The target was a bacterial plasmid stabilization protein.

Target sequence: MRMIELLDAAEEDLARGAAFYASQSPGLGEYFLDALFSDIDSLLLYAGVHEEHHGFHRLLSRRFPFAIYYRADDEIIRVYAILDCRQAPGPLATRLSIPDE

Starting nanobody binder, numbered sequentially along the chain: QVQLQESGGGLVQAGGSLRLSCTTSGFIFRRHIYSWFRQAPGEEREFVGEISKDGSSTRYADSVKGRFTISRDNAKNTFYLQMNSLKTEDTAVYYCAREKYLGPYSSDPEDYGPWGQGTQVTVSS

The predicted pose of the binder on its target:
């Protein structure tokens, strides 16, 4: 059974997203996290089926305008970035051009 | 980056009780499984117990079942180890740790990180 690792940068992305939504409405930051972790957990079943972008699979969140970028091998699914779909693609290319665990 | 801090260690008489705390700096505390480990001098780190993300279930090493209880307070980003009926063999440095991988639970220290710095528990006869 594969395991999921959130890399430090992806955890920081979640923190940033949660803080943003928490500032918008009470409880929304927690709802964002519930949704995003539900999306991440789905990778235990579906990792590898999602469309590739720049050598990473991209999972679109079901409930928020965010994309989860990951790679998977037979043992580990690594989440590299969790980015707002509404932002410019420049930071994405920089974040994903150096794949390191 | 997540940091872990144990507290509550000390010297206690056999048969006594002690409560350890582990506070985290991460805002996603309640999304992870946390565990207690211990290490006696000259030994490997030993699994003590773990608590599920929502606190609804716990798992313990056989050597501590019935004597130790793990709980968590997600509002305070803190989890606890209540140790009762302490024995001299419980003497160790106690560490809290976060799961490295989401999903399956593990008793293997290699599947955990980051770790706290440890807090000494000494049980005298």
């Amino acid at each position: 059974m594969r395991m999921i690792e959130l890399l430090d940068a992806a955890e920081e992305d979640l923190a940033r997203g949660a803080a943003f939504y928490a500032s918008q409405s009470p409880g929304l930051g927690e709802y964002f996290l519930d949704a995003l972790f539900s999306d991440i957990d789905s990778l235990l079943l579906y990792a590898g089926v999602h469309e590739e972008h720049h050598g990473f699979h991209r999972l679109l969140s079901r409930r928020f305008p965010f994309a989860i970028y990951y790679r998977a091998d037979d043992e580990i699914i690594r989440v590299y970035a969790i980015l707002d779909c509404r932002q410019a693609p420049g930071p994405l290319a920089t974040r994903l051009s150096i794949p390191d665990e | 980056q997540v940091q872990l801090q144990e507290s509550g260690g000390g010297l206690v008489q056999a048969g006594g009780s002690l409560r350890l705390s582990c506070t985290t700096s991460g805002f996603i505390f309640r999304r992870h499984i946390y565990s207690w480990f211990r290490q006696a001098p000259g030994e490997e780190r030993e699994f003590v117990g773990e608590i599920s993300k929502d606190g609804s279930s716990t798992r313990y090493a056989d050597s501590v079942k019935g004597r130790f209880t793990i709980s968590r307070d997600n509002a305070k980003n803190t989890f606890y180890l209540q140790m009762n009926s302490l024995k001299t063999e419980d003497t160790a440095v106690y560490y809290c740790a976060r799961e490295k991988y989401l999903g399956p639970y593990s008793s293997d220290p290699e599947d955990y990180g980051p770790w706290g710095q440890g807090t000494q528990v000494t049980v005298s006869s």

All structures and outcomes were computed rather than measured, with each effect judged by comparing predicted interfaces.

The first candidate carried L102F in the binder's CDR3, where leucine packed against target I4, L6 and F37 and shared a backbone hydrogen bond with I4. It came out behind the starting design in the prediction. No reliable binding pose emerged, possibly because the rigid ring was too bulky for the space leucine filled.

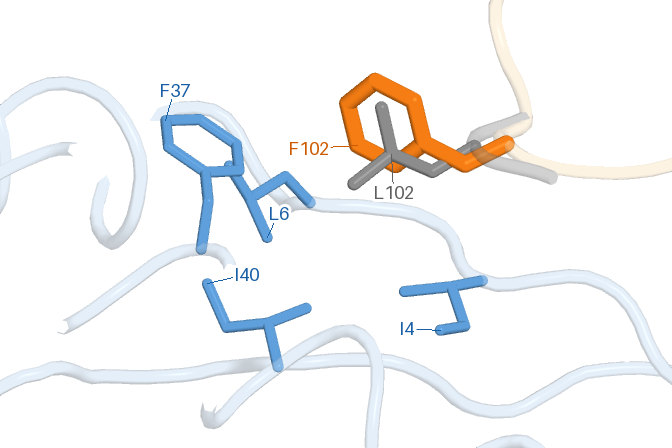
L102F beside target I4, L6, F37 and I40, with the old side chain in gray, the new one in orange and target residues in blue. Here and below, any dashes link polar atoms that lie close in one sampled model; the text goes by what most predictions agree on, which may be fewer bonds.

L102V shortened the same binder leucine, which lay against target I4, L6 and F37. This candidate also trailed the starting design. Its placement was uncertain, but valine, which branches next to the backbone, may have been unable to reach across the hydrophobic patch.

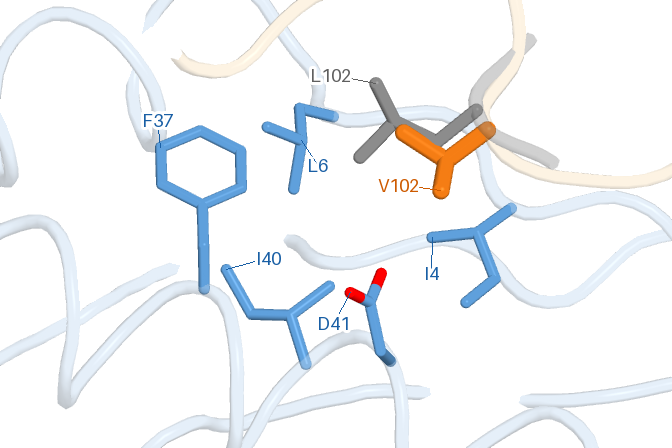
L102V with target I4, L6, F37, I40 and D41.

Y101M replaced the neighboring CDR3 tyrosine, which rested on target strand residues M3, I4, E5 and I76. The prediction put it behind the starting design and gave no dependable pose. Flexible methionine was probably an incomplete substitute for a broad, flat ring.

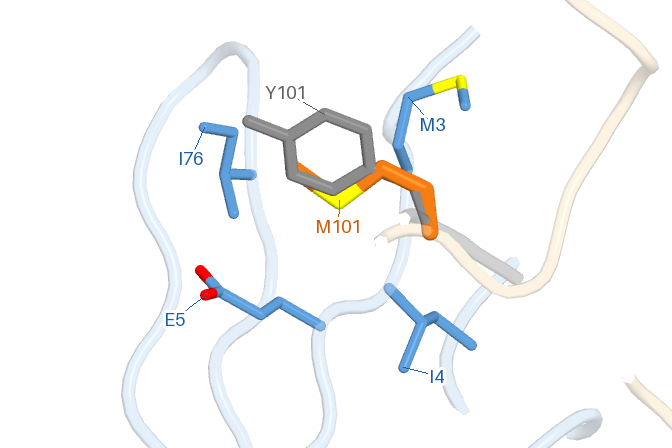
Y101M with target M3, I4, E5 and I76.

R98S changed the CDR3 arginine that formed a salt bridge with E11 on a target helix. The candidate fell far behind the starting design. It could not be placed with confidence, and serine presumably lacked both the charge and the reach to pair with the glutamate.

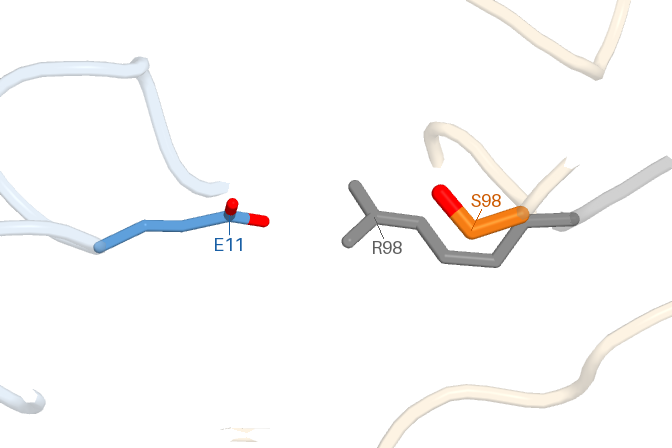
R98S with target E11.

P109T altered a CDR3 proline that had no consistent contact with the target. The result was about level with the starting design, which remained the current lead. Threonine made no lasting contact either, suggesting that the position mattered little to the interface.

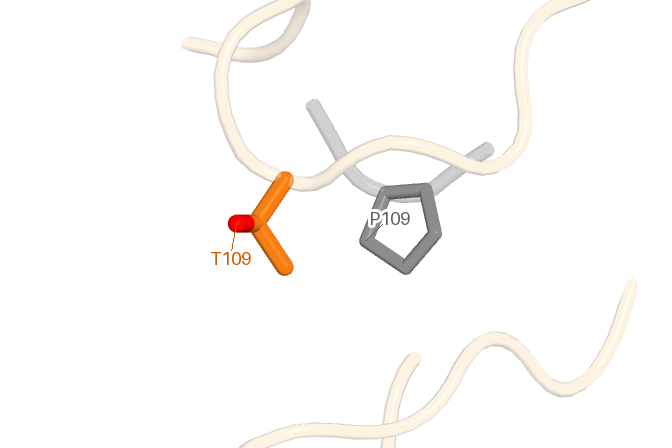
P109T, with no target residue near enough to be drawn.

Y101P put proline in place of the binder tyrosine that covered target M3, I4, E5 and I76. It finished far behind the current lead, without a trustworthy pose. Proline removes both the aromatic ring and the backbone NH, and it may also have distorted the loop where binder L102 paired with the target strand.

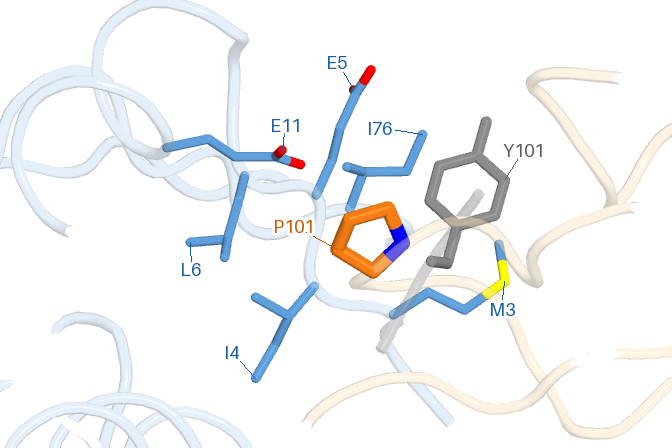
Y101P laid onto the earlier design's pose, with target M3, I4, E5, L6, E11 and I76.

Y101V exchanged that tyrosine, with its contacts along the target strands, for valine. This candidate too came out far behind. Its contacts could not be assigned reliably, but a short, branched side chain probably covered too little of the surface under the ring.

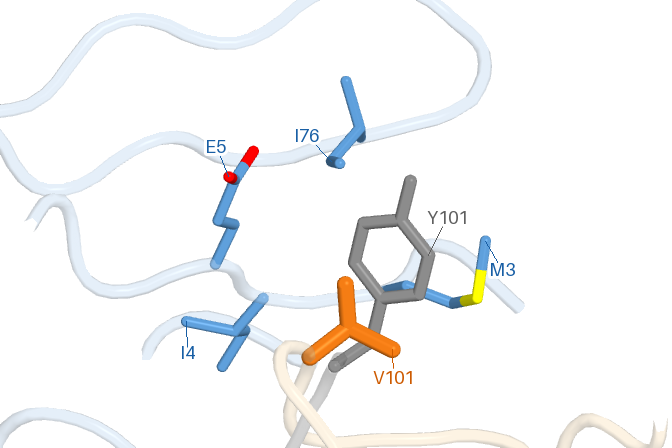
Y101V with target M3, I4, E5 and I76.

In CDR1, F27W enlarged a phenylalanine that touched target helix residues L14, A15, A18 and L33. The candidate came out ahead in the prediction and became the current lead. Tryptophan kept target A15, A18 and L33, gave up L14, and added A19, A22, G29 and E30, while binder I28 lost contact with L33. The small alanine and glycine residues likely left a shallow surface that suited the wider indole ring.

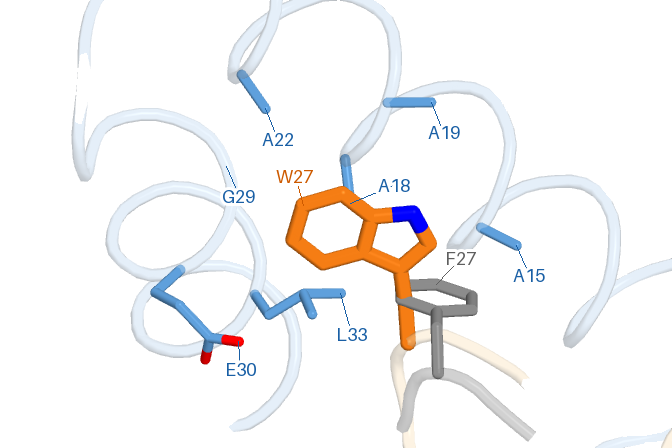
F27W with target A15, A18, A19, A22, G29, E30 and L33.

With W27 carried forward, R98I substituted isoleucine for the binder arginine paired with target E11. The prediction placed it far behind the current lead, and no convincing pose was found. As with serine, the likely cost was the loss of a positive partner for the glutamate.

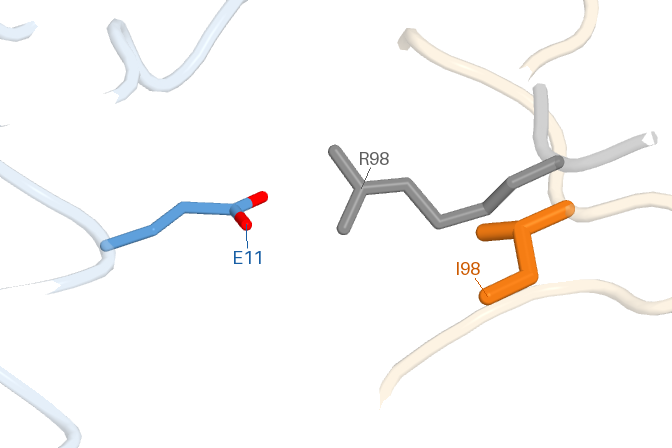
R98I with target E11.

R31I replaced a CDR1 arginine that formed salt bridges with target E30 and D34 and lay against L33 and F37. It came out behind the current lead. Isoleucine retained the hydrophobic contacts but neither bridge. Elsewhere in the binder, R30 traded its bridge to target E30 for contact with L33, and I28 left target F37 as K53 reached it. A nonpolar side chain may have been a poor match for this acidic stretch of helix.

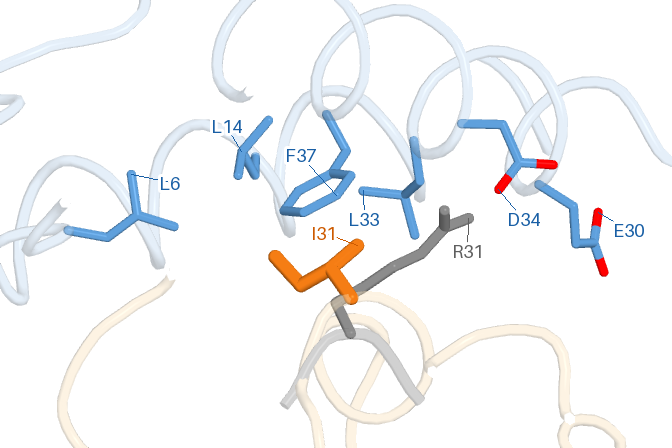
R31I with target L6, L14, E30, L33, D34 and F37.

Y101R introduced a charge where the binder tyrosine met target M3, I4, E5 and I76. The candidate trailed the current lead by a wide margin, and its pose was unresolved. Although target E5 offered a possible charge partner, arginine apparently could not replace the ring's packing.

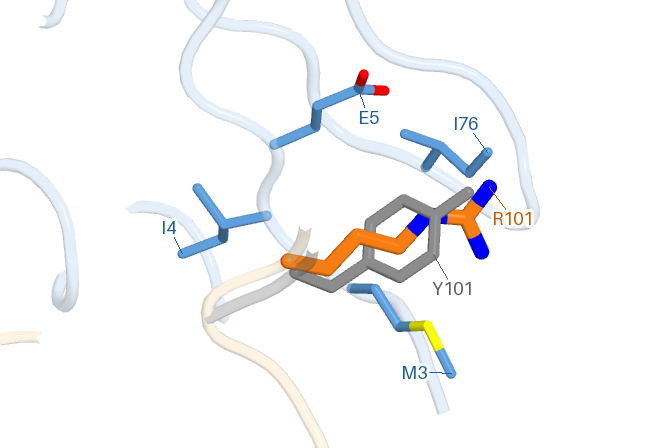
Y101R with target M3, I4, E5 and I76.

I28Y changed a CDR1 isoleucine that touched target E11 and F37 in the current lead. The prediction put this candidate behind. Tyrosine hydrogen bonded to the backbone of target E11 and A15 and packed against E11, L14, A15, L33 and F37, but binder W27 lost target A19 and G29. The large ring may have made its contacts at the expense of the neighboring tryptophan.

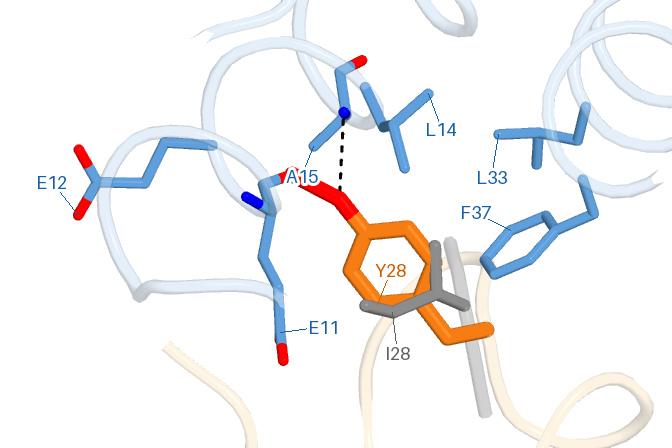
I28Y with target E11, E12, L14, A15, L33 and F37.

I28T placed threonine at the same binder position, beside target E11 and F37. It came out far ahead and became the current lead, now carrying F27W+I28T. Threonine preserved the F37 contact and hydrogen bonded to E11, which also gained a hydrogen bond from binder H32. A small hydroxyl-bearing side chain probably satisfied the carboxylate as isoleucine could not, without the crowding of tyrosine.

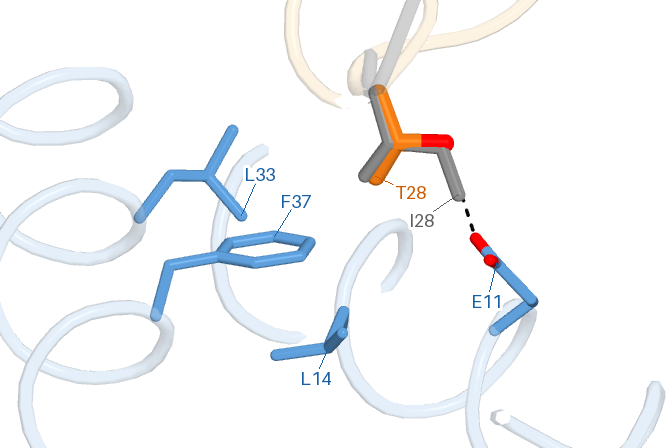
I28T with target E11, L14, L33 and F37.

S57T added a methyl group to a CDR2 serine that had no persistent target contact. The prediction was essentially unchanged, and the mutation was not kept. Threonine likewise stayed clear of the target, which likely explains the neutral result.

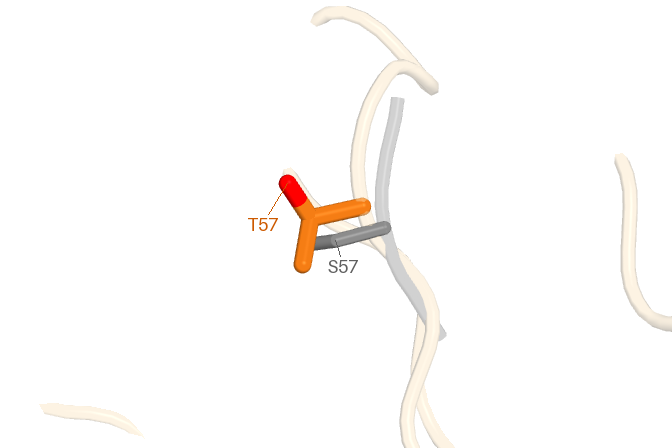
S57T, with no target residue close enough to appear.

L102T put a polar residue in place of the binder leucine that packed against target I4, L6 and F37. The candidate ended far behind the current lead. Threonine kept the backbone pairing with I4 and added another hydrogen bond to that backbone, but lost the leucine's packing. Binder Y101 also lost target I4, while W27 picked up target E30. Together with the phenylalanine and valine results, this suggested that the patch needed both leucine's shape and its hydrophobicity.

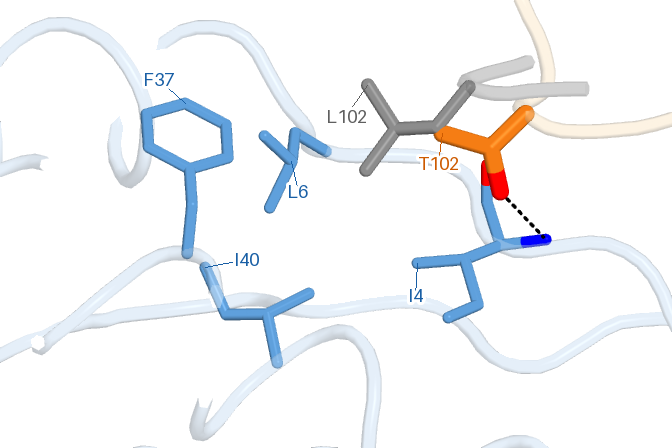
L102T with target I4, L6, F37 and I40.

P104V replaced a CDR3 proline that rested against target M3. This candidate moved ahead in the prediction, and V104 joined W27 and T28 in the current lead. Valine still touched M3. Binder K100 gained contact with target E5, W27 packed against target E30, and R31 hydrogen bonded to the E30 backbone, while Y101 lost target I4. The unchanged local contact did not explain the gain, though removing proline's constraint may have let the binder settle differently.

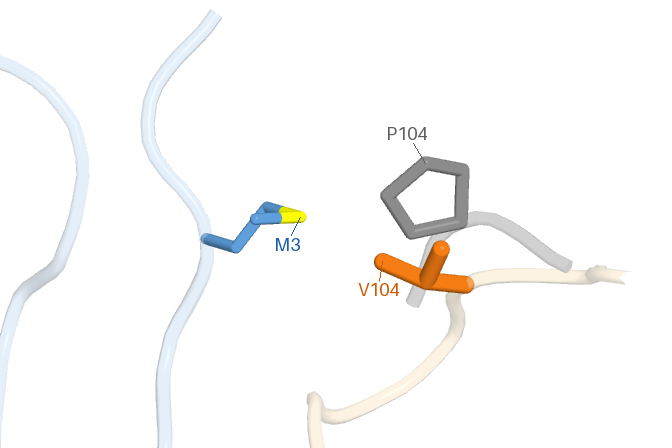
P104V with target M3.

R31N shortened the binder arginine that bridged to target E30 and D34, bonded to the E30 backbone and packed against L33, D34 and F37. It came out roughly even with the current lead, so arginine stayed. Asparagine touched only F37, binder R30 lost its bridge to target E30, and W27 lost target G29 and E30. New contacts from binder T28 to target L33 and from H32 to F37 may have compensated. The arginine's bridges thus appeared dispensable here, and polarity may have distinguished asparagine from isoleucine, although the two were tested on different leads.

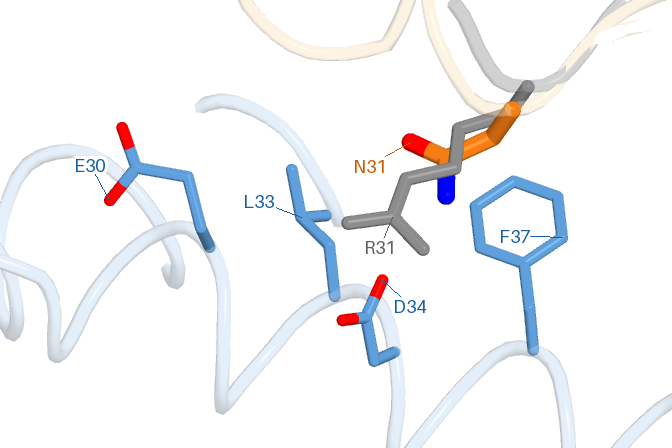
R31N with target E30, L33, D34 and F37.

R98K exchanged the binder arginine bridging to target E11 for lysine. The prediction showed little difference, and the current lead was retained. Lysine preserved the salt bridge, which, set against the serine and isoleucine results, pointed to a long, positively charged side chain as the requirement.

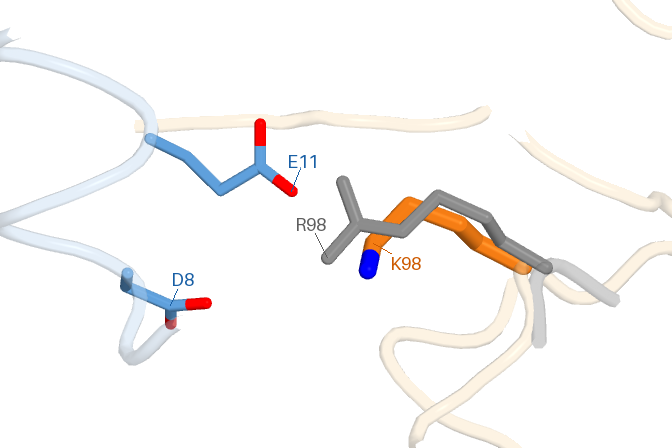
R98K with target D8 and E11.

The best design overall carried F27W+I28T+P104V. It came out far ahead of the starting design, and its interface was predicted with confidence.

Final sequence: QVQLQESGGGLVQAGGSLRLSCTTSGWTFRRHIYSWFRQAPGEEREFVGEISKDGSSTRYADSVKGRFTISRDNAKNTFYLQMNSLKTEDTAVYYCAREKYLGVYSSDPEDYGPWGQGTQVTVSS

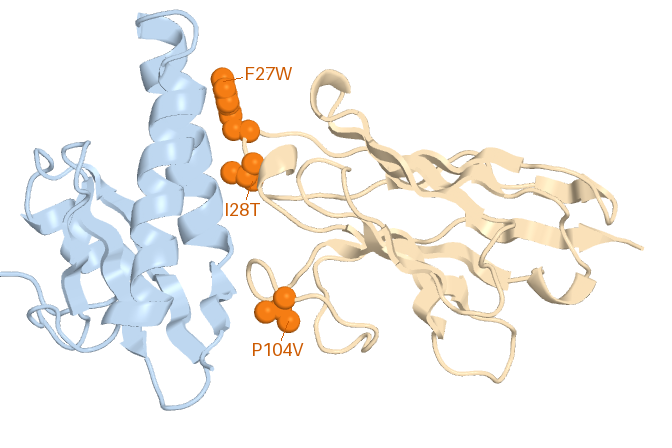
The whole final complex, with the target in pale blue, the binder in pale orange and the side chains changed by F27W+I28T+P104V as orange spheres.

Along the target's helices, the predictions favored a broad aromatic at binder position 27, with tryptophan covering the surface around target A15, A18, A19, A22 and L33. Target E11 was best served by a positive charge at binder position 98, either arginine or lysine, together with hydrogen bonds from binder T28 and H32. The acidic target residues E30 and D34 paired with binder R30 and R31, although position 31 also accepted asparagine.

Along the target's strands, the predictions favored tyrosine at binder position 101, valine over proline at 104, and leucine at 102, which paired with the backbone of target I4 while packing against I4, L6 and F37. They disfavored removing the charge at binder position 98, replacing the ring at 101, changing the size or polarity of 102, and placing tyrosine at 28 or isoleucine at 31. Extra contacts did not help when packing was lost elsewhere, and the mutations away from the interface, at binder positions 57 and 109, made little predicted difference.